The target is an AlpA family transcriptional regulator from Vibrio, possibly a single domain of it. The binder is a nanobody, numbered sequentially along its chain.

Target sequence: MFTKHQISEILSISEGTIAKLPNFPEKIDSPYLSNLVLYKKDDVFTWLCNVINTREGCKHYQGEIEKERVIRLSELTGILNVSKSHIYAQIEKSNLPRPIKLGKRASGWLLSEINDTLLQSGLDEIA

Starting nanobody: QVQLVESGGGLVQAGGSLRLSCAASGSKYIIGIMGWYRQAPGKQRELVAAISRRGRTEYADSVKGRFTISRDNAKNTVYLQMNSLKPGDTAVYYCNLYRYLFGEEENYWGQGTQVTVSS

A model of the two together, with the target as the first chain:
């Protein structure tokens, strides 16, 4: 089971944004913990795999979905210490994949995609 | 933007020990090789020790067996344990972050911390 907070950490979004995500799994209300909203882990992972596999030009996802985290553009600029425009230039050069779209204003990269980019440059992974 | 802040320098008698720390900020993950350089008066800055994110290390011959570099990626901090210090180790010690990414070479430097070894 995932809490809203755990989902927000995995997807790098606010808890309020979760309800706005297209086709996101239904919540589970606890009959004994009235303030607790939960989601089945397998449902969340299936949803994320579907989002990844819907991205044009993406191969069928075969990674370890349980180890993934979404890295948003602003975090990526900090990790790579480059401007947003530099990141877009690297996408155009095919040095970085296009971001996955979680929702209308929520897109980013998988941790595994950033690690692959680093490894191809001779740098160590971040996780 | 990545910033590096050193601490732990000071005055120590020959044969003594010091531990330098360098905290990196500006990102959740600090990508690249971190290390320590030193510069004595009238000399060029020289590599002391370097460590990759995975923990692969390099040392200058003059410090092998006496100095140990380590890295805590959760705290974005690199450490230099300096044992069996000699007067010749007296220098300003600088933290460095180096990487080569997307065809660009990047170096970041701290402000430096003074280490003085008295005989």
């Amino acid at each position: 089971m995932f809490t809203k907070h755990q989902i927000s950490e995995i997807l790098s979004i606010s808890e309020g944004t979760i309800a706005k995500l297209p086709n996101f799994p239904e919540k589970i209300d606890s009959p004994y913990l009235s303030n607790l909203v939960l989601y089945k882990k397998d449902d969340v992972f299936t949803w994320l795999c579907n989002v990844i596999n819907t991205r044009e030009g993406c191969k069928h996802y075969q990674g370890e979905i349980e180890k993934e985290r979404v890295i948003r553009l602003s975090e990526l600029t900090g990790i790579l210490n480059v401007s947003k425009s530099h990141i877009y230039a690297q996408i155009e050069k095919s040095n970085l994949p296009r971001p996955i779209k979680l929702g209308k204003r929520a897109s980013g990269w998988l941790l595994s995609e950033i690690n692959d980019t680093l490894l191809q440059s001779g740098l160590d992974e971040i996780a | 933007q990545v910033q590096l802040v050193e601490s732990g320098g000071g005055l120590v008698q020959a044969g003594g020990s010091l531990r330098l720390s360098c905290a990196a900020s500006g990102s959740k993950y600090i990508i690249g090789i971190m290390g320590w350089y030193r510069q004595a008066p009238g000399k060029q800055r020289e590599l002391v020790a370097a460590i990759s994110r995975r923990g692969r290390t390099e040392y200058a011959d003059s410090v092998k067996g006496r100095f140990t570099i380590s890295r805590d990626n959760a705290k974005n901090t690199v450490y230099l344990q300096m044992n069996s210090l000699k007067p010749g180790d007296t220098a300003v010690y600088y933290c460095n972050l180096y990487r080569y990414l997307f065809g660009e070479e990047e170096n970041y430097w701290g402000q430096g911390t003074q280490v003085t070894v008295s005989s």

All structures and binding outcomes below were computed from models; none has been tested at the bench.

The first round produced a binder carrying p.Ile31Pro, p.Arg56Tyr and p.Glu104Arg, which was predicted to underperform the starting design in binding the target. These replacements fell in CDR1, CDR2 and CDR3 respectively. Neither the parent nor the variant had been placed reliably on the target, so there were no contacts to explain the result. The start was kept.

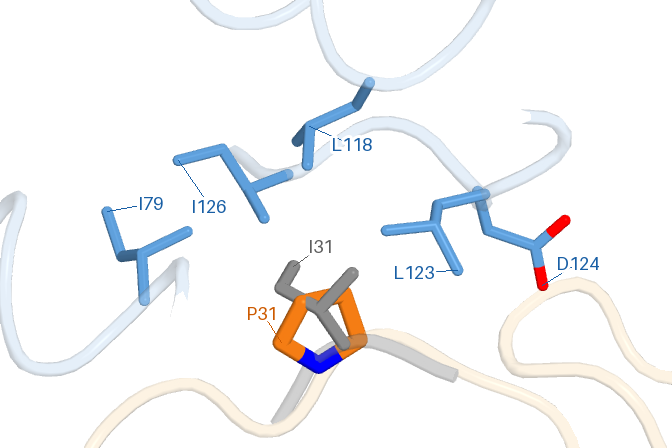
Close-up of p.Ile31Pro, old side chain gray, new one orange, with target residues including Ile79, Leu118 and Ile126 in blue. Dashes in these pictures mark polar contacts in a single prediction; only those that persist from model to model count as bonds in the text.

Change: p.Tyr100Arg, in CDR3. Verdict: predicted to be stabilizing for binding, and carried forward as the best design so far. The binder now settled on the target with readable contacts, yet Arg100 itself only grazed the target's Ser121 and Leu123. Its own contacts therefore don't account for the gain.

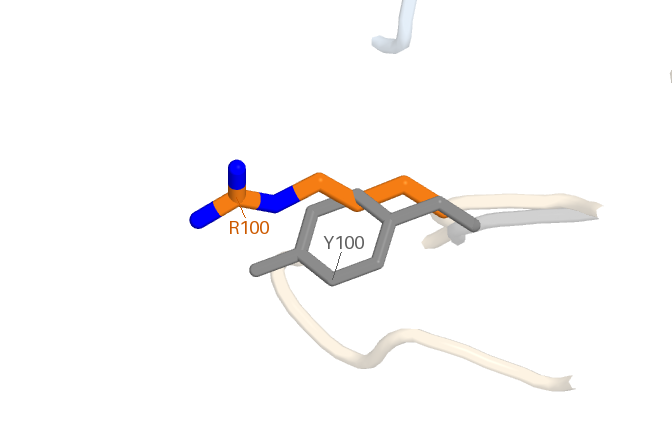
Close-up of p.Tyr100Arg, with no target residue close enough to be drawn.

From what the model said, p.Tyr29Phe with p.Glu104Asp likely diminished binding, and neither was kept. Tyr29, in CDR1, had hydrogen-bonded to the target's Arg69 and rested against Ile79 and Ile126; Glu104 had lightly touched His86. No dependable contacts remained at either position. Phe keeps the ring but not the hydroxyl, so losing the Arg69 bond may have contributed, though the two replacements were not separated.

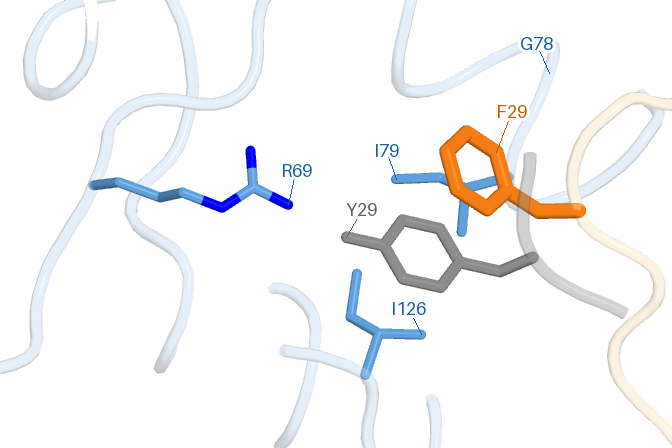
Close-up of p.Tyr29Phe, with the target's Arg69, Gly78, Ile79 and Ile126.

For p.Ile31Phe, p.Arg99Leu and p.Phe102Trp together, predicted binding deteriorated versus the best design so far, which stood unchanged. Ile31 had sat against the target's Leu118, Leu123 and Ile126, the Arg99 side chain had bonded to the backbone of Leu80, and Phe102 had filled a site lined by Leu80, His86, Gln90, Asn95 and Thr117. The model no longer supported any of these. Leu99 cannot form a side-chain hydrogen bond, one possible reason among three changes.

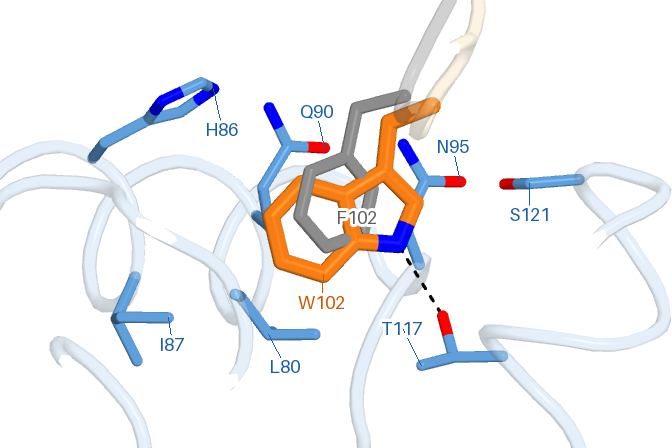
Close-up of p.Phe102Trp, with target residues including Leu80, His86, Gln90 and Thr117.

On the matter of p.Arg54His and p.Phe102Tyr, binding suffered badly by prediction, and both were dropped. Arg54, in CDR2, had paired with the target's Glu125 in a salt bridge, packed against Asp124 and bonded to it through its own backbone. Phe102 had occupied the same site as before. Both sets of contacts vanished. Histidine is shorter and mostly uncharged, so it probably suits this acidic edge less well, but the share owed to each replacement is unknown.

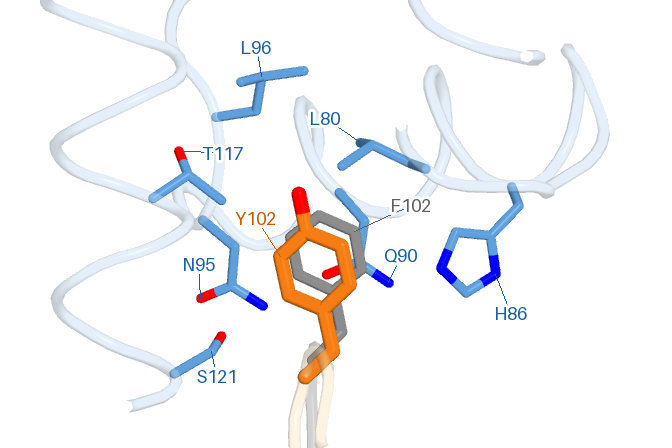
Close-up of p.Phe102Tyr, with target residues including Leu80, His86, Asn95 and Thr117.

The next round's binder carried p.Arg53Asn alone, which was predicted to fall far short of the best design so far; Arg53 stayed. Its side chain had bonded to the backbone of the target's Glu125, while its backbone bonded to Asp124, which it also packed against. With Asn53 the binding arrangement could no longer be trusted. The shorter side chain probably could not reach as far.

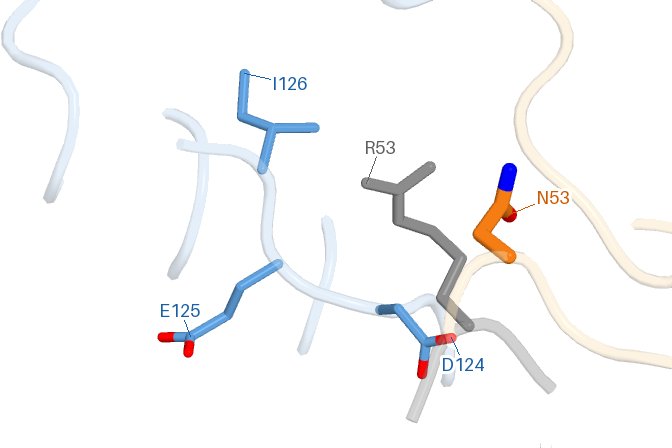
Close-up of p.Arg53Asn, with the target's Asp124, Glu125 and Ile126.

Change: p.Arg99Glu, on its own. Verdict: predicted to be strongly destabilizing for binding, so Arg99 was retained. The arginine side chain had held the backbone of the target's Leu80, and no reliable contact replaced that bond. Swapping a positive charge for a negative one is the likeliest cause.

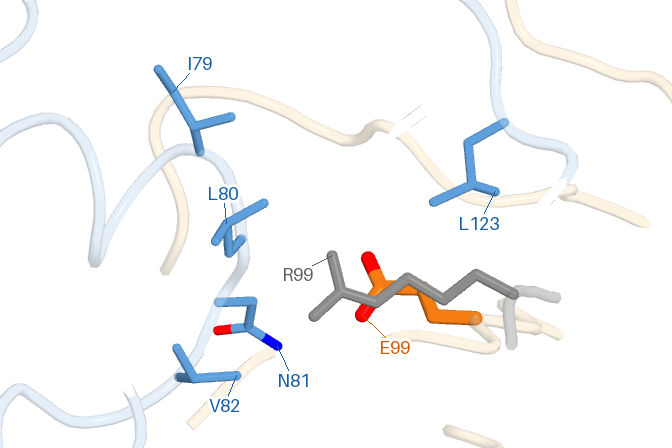
Close-up of p.Arg99Glu, with target residues including Leu80, Asn81 and Leu123.

From what the model said, p.Tyr29Leu likely diminished binding, and Tyr29 stayed. This time the binder kept its place, so the loss could be traced: Leu29 still met the target's Ile79 but gave up the hydrogen bond to Arg69 and the packing on Ile126. Nearby, the binder's Leu101 also lost Leu123. A smaller side chain with neither ring nor hydroxyl fits that pattern.

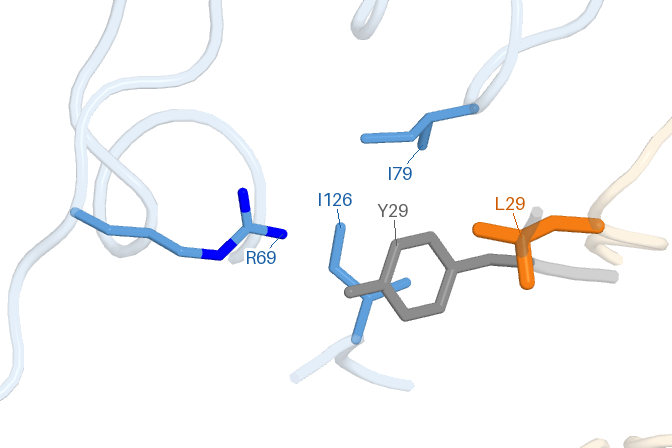
Close-up of p.Tyr29Leu, with the target's Arg69, Ile79 and Ile126.

For p.Ser52Thr, p.Arg99Tyr and p.Tyr108Phe together, predicted binding improved over the best design so far, and all three were carried forward. Tyr99 kept the side-chain bond to the backbone of the target's Leu80 and added packing on Leu123. Phe108 exchanged a hydrogen bond to Asn81 for packing on it, and Thr52 only brushed Asp124, where Ser52 had bonded. Elsewhere, Ile31 moved from Leu123 to Leu80, Ser27 lost its bond to Gly78's backbone, and Leu101 lost Leu123. Tyr99's double role may explain the gain, but nothing isolated it.

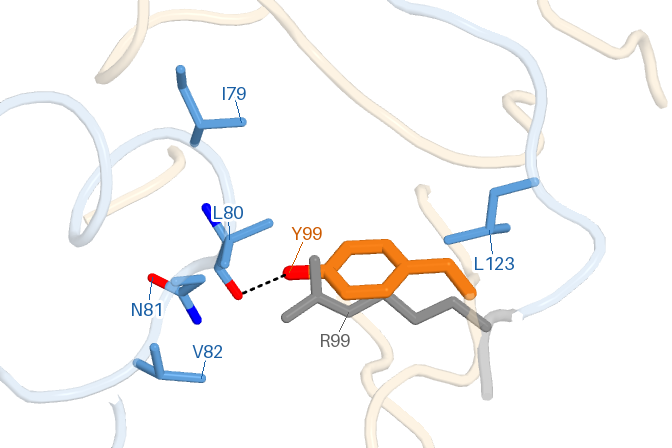
Close-up of p.Arg99Tyr, with target residues including Ile79, Leu80 and Leu123.

On the matter of p.Ile31Tyr, p.Arg100Val and p.Phe102His, binding suffered greatly by prediction, and none was kept. Ile31 had now been packing on the target's Leu80 and Leu118, Phe102 on Leu80, Gln90, Asn95 and Thr117, while Arg100 made only slight contact. All were lost. Histidine is more polar than phenylalanine and may fill that site less well, though the trio cannot be untangled.

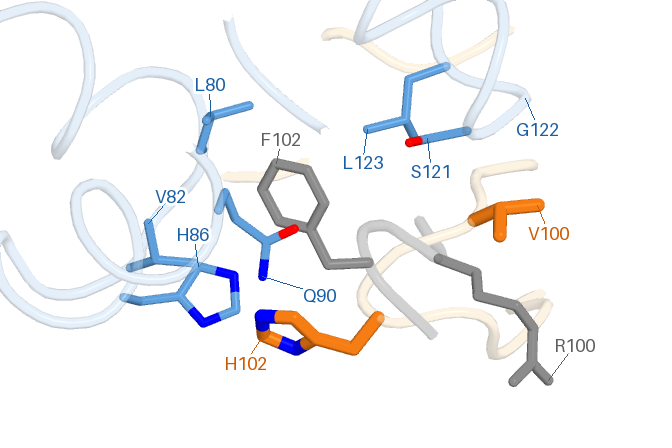
Close-up of p.Phe102His and p.Arg100Val, with target residues including Leu80, His86, Gln90 and Leu123.

Another binder carried p.Ile31Leu and p.Leu101Glu, which was predicted to underperform the best design so far by a wide margin; the parent was retained. Ile31 had touched the target's Leu80 and Leu118, and Leu101 had also packed on Leu80. Neither contact survived. Placing a charged glutamate against a greasy leucine is the more obvious fault, but the pair was tested only together.

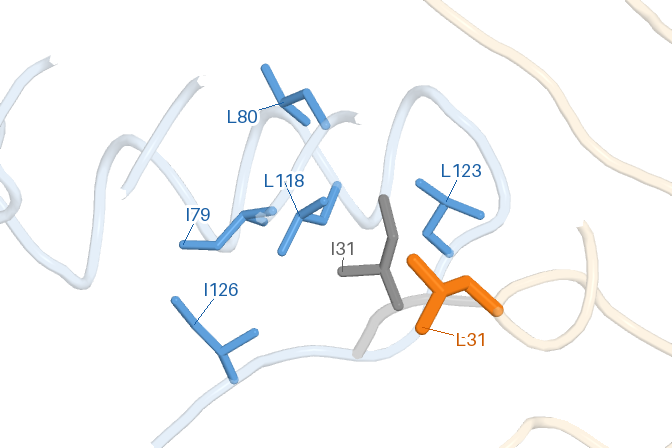
Close-up of p.Ile31Leu, with target residues including Leu80, Leu118 and Ile126.

Change: p.Ile31Met with p.Thr52Ile. Verdict: predicted to be strongly destabilizing for binding, and both were discarded. Ile31 had been packing on the target's Leu80 and Leu118, whereas Thr52 merely skimmed Asp124. Both replacements are uncharged and of moderate size, and the earlier contacts do not explain so large a drop.

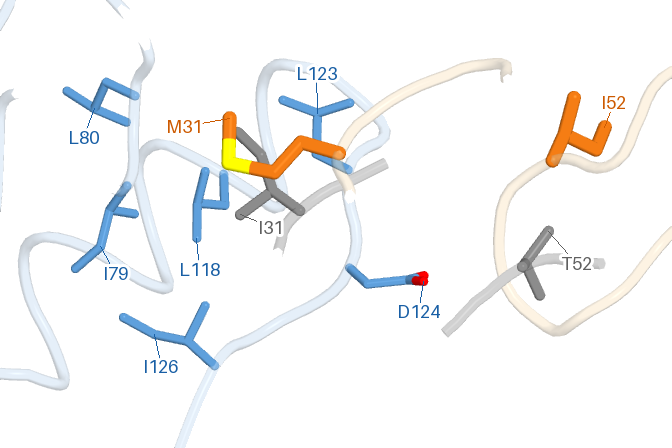
Close-up of p.Ile31Met and p.Thr52Ile, with target residues including Leu80, Leu118 and Asp124.

From what the model said, p.Tyr99Arg, p.Glu104Asp and p.Phe108Tyr likely diminished binding, so Tyr99, Glu104 and Phe108 stayed. Arg99 held the target's Leu80 backbone but lost Leu123, Asp104 still lightly touched His86, and Tyr108 bonded to Asn81 instead of packing on it. Ser27 regained Gly78's backbone, and Ile31 and Leu101 regained Leu123, while Ile31 lost Leu80 and Arg53 lost Ile126. Losing the aromatic contact at 99 may have mattered most, but that remains unproven.

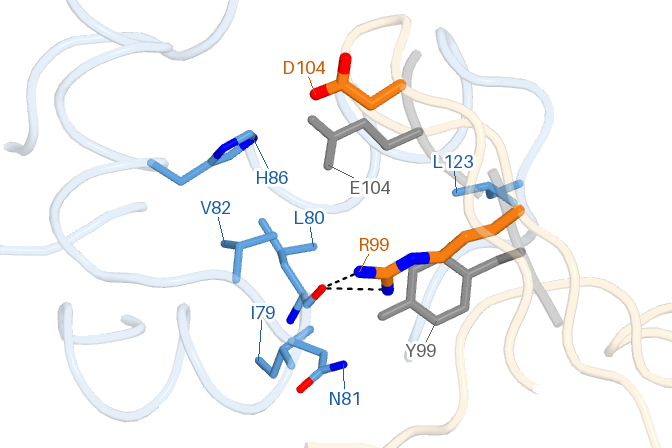
Close-up of p.Tyr99Arg and p.Glu104Asp, with target residues including Leu80, His86 and Leu123.

For p.Tyr99Arg, p.Arg100Tyr and p.Phe108Tyr together, predicted binding deteriorated sharply versus the best design so far, which was kept. All three restored starting residues. The contacts of Tyr99 with the target's Leu80 and Leu123, of Phe108 with Asn81, and the faint touch of Arg100 on Ser121 and Leu123 all disappeared. The result agrees with the earlier gain from Arg100, without showing how that residue helps.

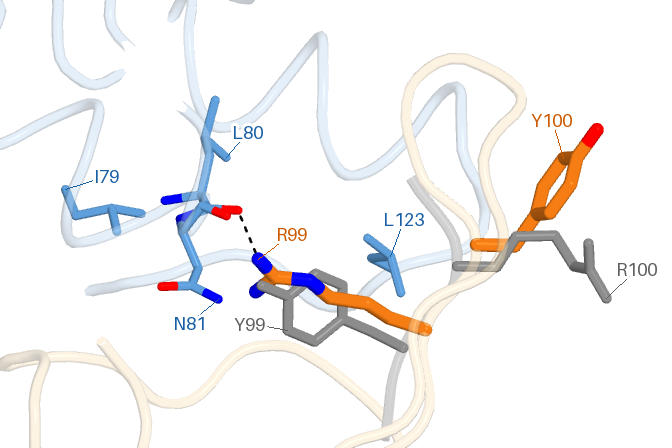
Close-up of p.Tyr99Arg and p.Arg100Tyr, with the target's Ile79, Leu80, Asn81 and Leu123.

On the matter of p.Ser27Phe, p.Tyr99Asp and p.Phe102Tyr, binding suffered heavily by prediction, and the parent stood. Ser27 had only grazed the target's Gly78 and Ile79, but Tyr99 and Phe102 had both been well engaged, and no trustworthy contact was left. Asp99 brings a negative charge and no ring, a plausible cause that the other two changes obscure.

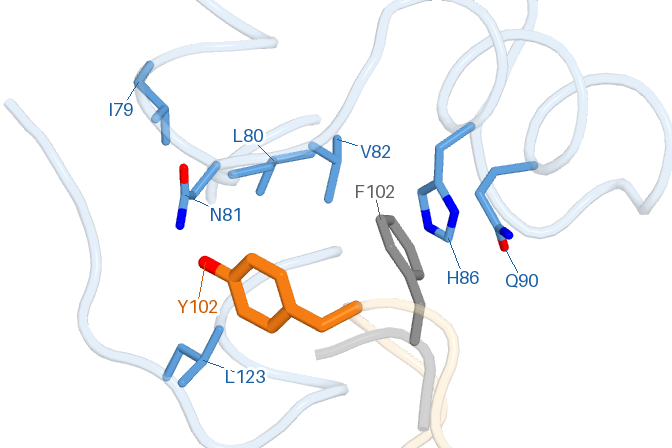
Close-up of p.Phe102Tyr, with target residues including Leu80, His86 and Gln90.

The following binder carried p.Tyr29Val, p.Thr52Ile and p.Arg53Pro, which was predicted to bind far less well than the best design so far; all three were rejected. Tyr29 had packed on the target's Ile79 and Ile126, and Arg53's side chain had bonded to the backbones of Glu125 and Ile126, alongside its own backbone bond to Asp124. Proline cannot supply those side-chain bonds, though the other changes may have contributed.

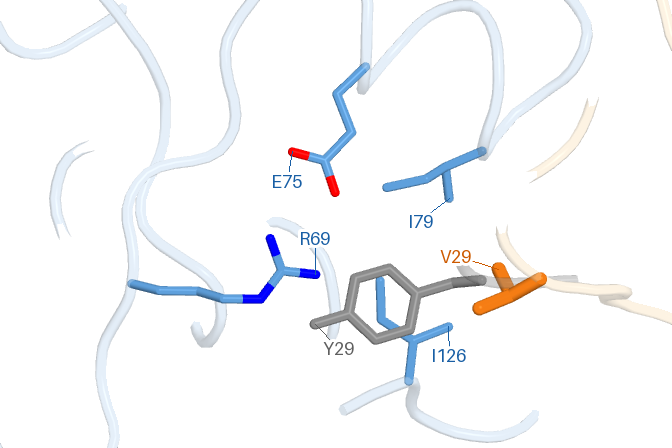
Close-up of p.Tyr29Val, with the target's Arg69, Glu75, Ile79 and Ile126.

Change: p.Arg100Val with p.Leu101Trp. Verdict: predicted to be stabilizing for binding, and both were carried forward. Val100 grazed the target's Ser121 and Leu123 just as Arg100 had. Trp101, by contrast, packed on Leu80, Val82, His86, Gln90 and Thr117, with a side-chain bond to Thr117 and a backbone bond to His86. Tyr99 gained Leu80; Phe102 left Leu80 but gained Gln120 and a backbone bond to His86. The large aromatic Trp101 probably accounts for much of this, though it was not tested alone.

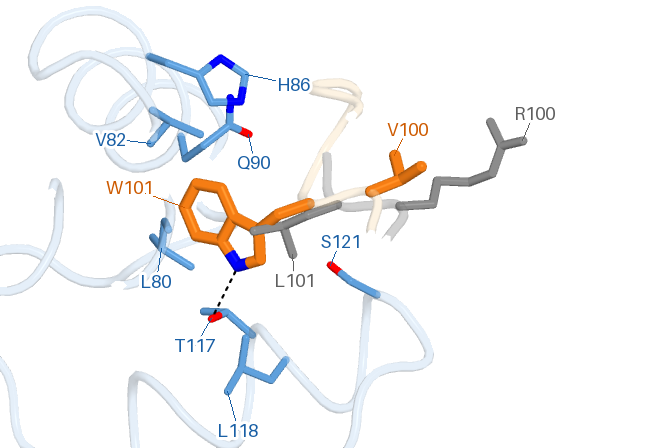
Close-up of p.Leu101Trp and p.Arg100Val, with target residues including Leu80, His86, Gln90 and Thr117.

That last variant was the overall best, predicted to bind far better than the start, with moderate confidence in its interface. It differed from the start by p.Ser52Thr, p.Arg99Tyr, p.Tyr100Val, p.Leu101Trp and p.Tyr108Phe.

Best nanobody: QVQLVESGGGLVQAGGSLRLSCAASGSKYIIGIMGWYRQAPGKQRELVAAITRRGRTEYADSVKGRFTISRDNAKNTVYLQMNSLKPGDTAVYYCNLYYVWFGEEENFWGQGTQVTVSS

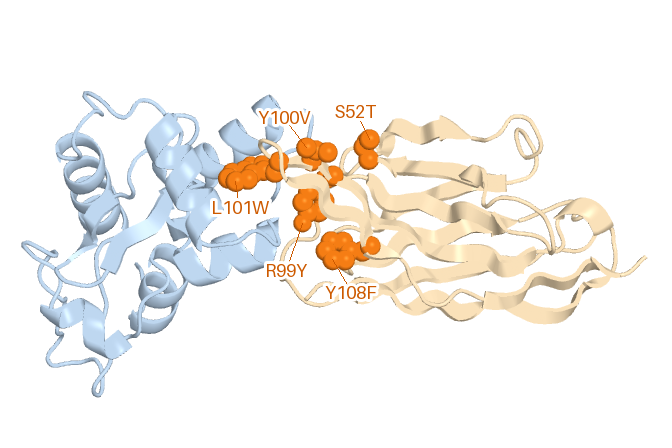
The whole complex, target pale blue and binder pale orange, with side chains that differ from the start as orange spheres.

The predictions favor a binder that presents aromatic side chains to the target's Leu80, His86, Gln90 and Thr117 and arginines to its Asp124 and Glu125. In CDR3, Trp101 and Phe102 carry the first job; Trp, Tyr and His at 102 all appeared in losing sets, never alone. Position 99 favors a side chain that can bond to Leu80's backbone, with Tyr adding packing. Glu there failed by itself, and Asp failed in company, so acids are best avoided. Position 100 touches little, and its preferences remain unexplained.

In CDR2, Arg53 should stay: Asn alone was costly, and Pro fared badly in a group. Arg54 also looks worth keeping, on weaker evidence. In CDR1, Tyr29 is favored over Leu, and probably over Phe and Val, for its packing on Ile79 and Ile126. Ile31 outlasted five replacements, all tested alongside others, so keeping it is the cautious choice. Phe108 and Glu104 are supported only by grouped changes. Lys28 lies near the target's Arg69, a like-charge pairing that was never tested and may be worth relieving.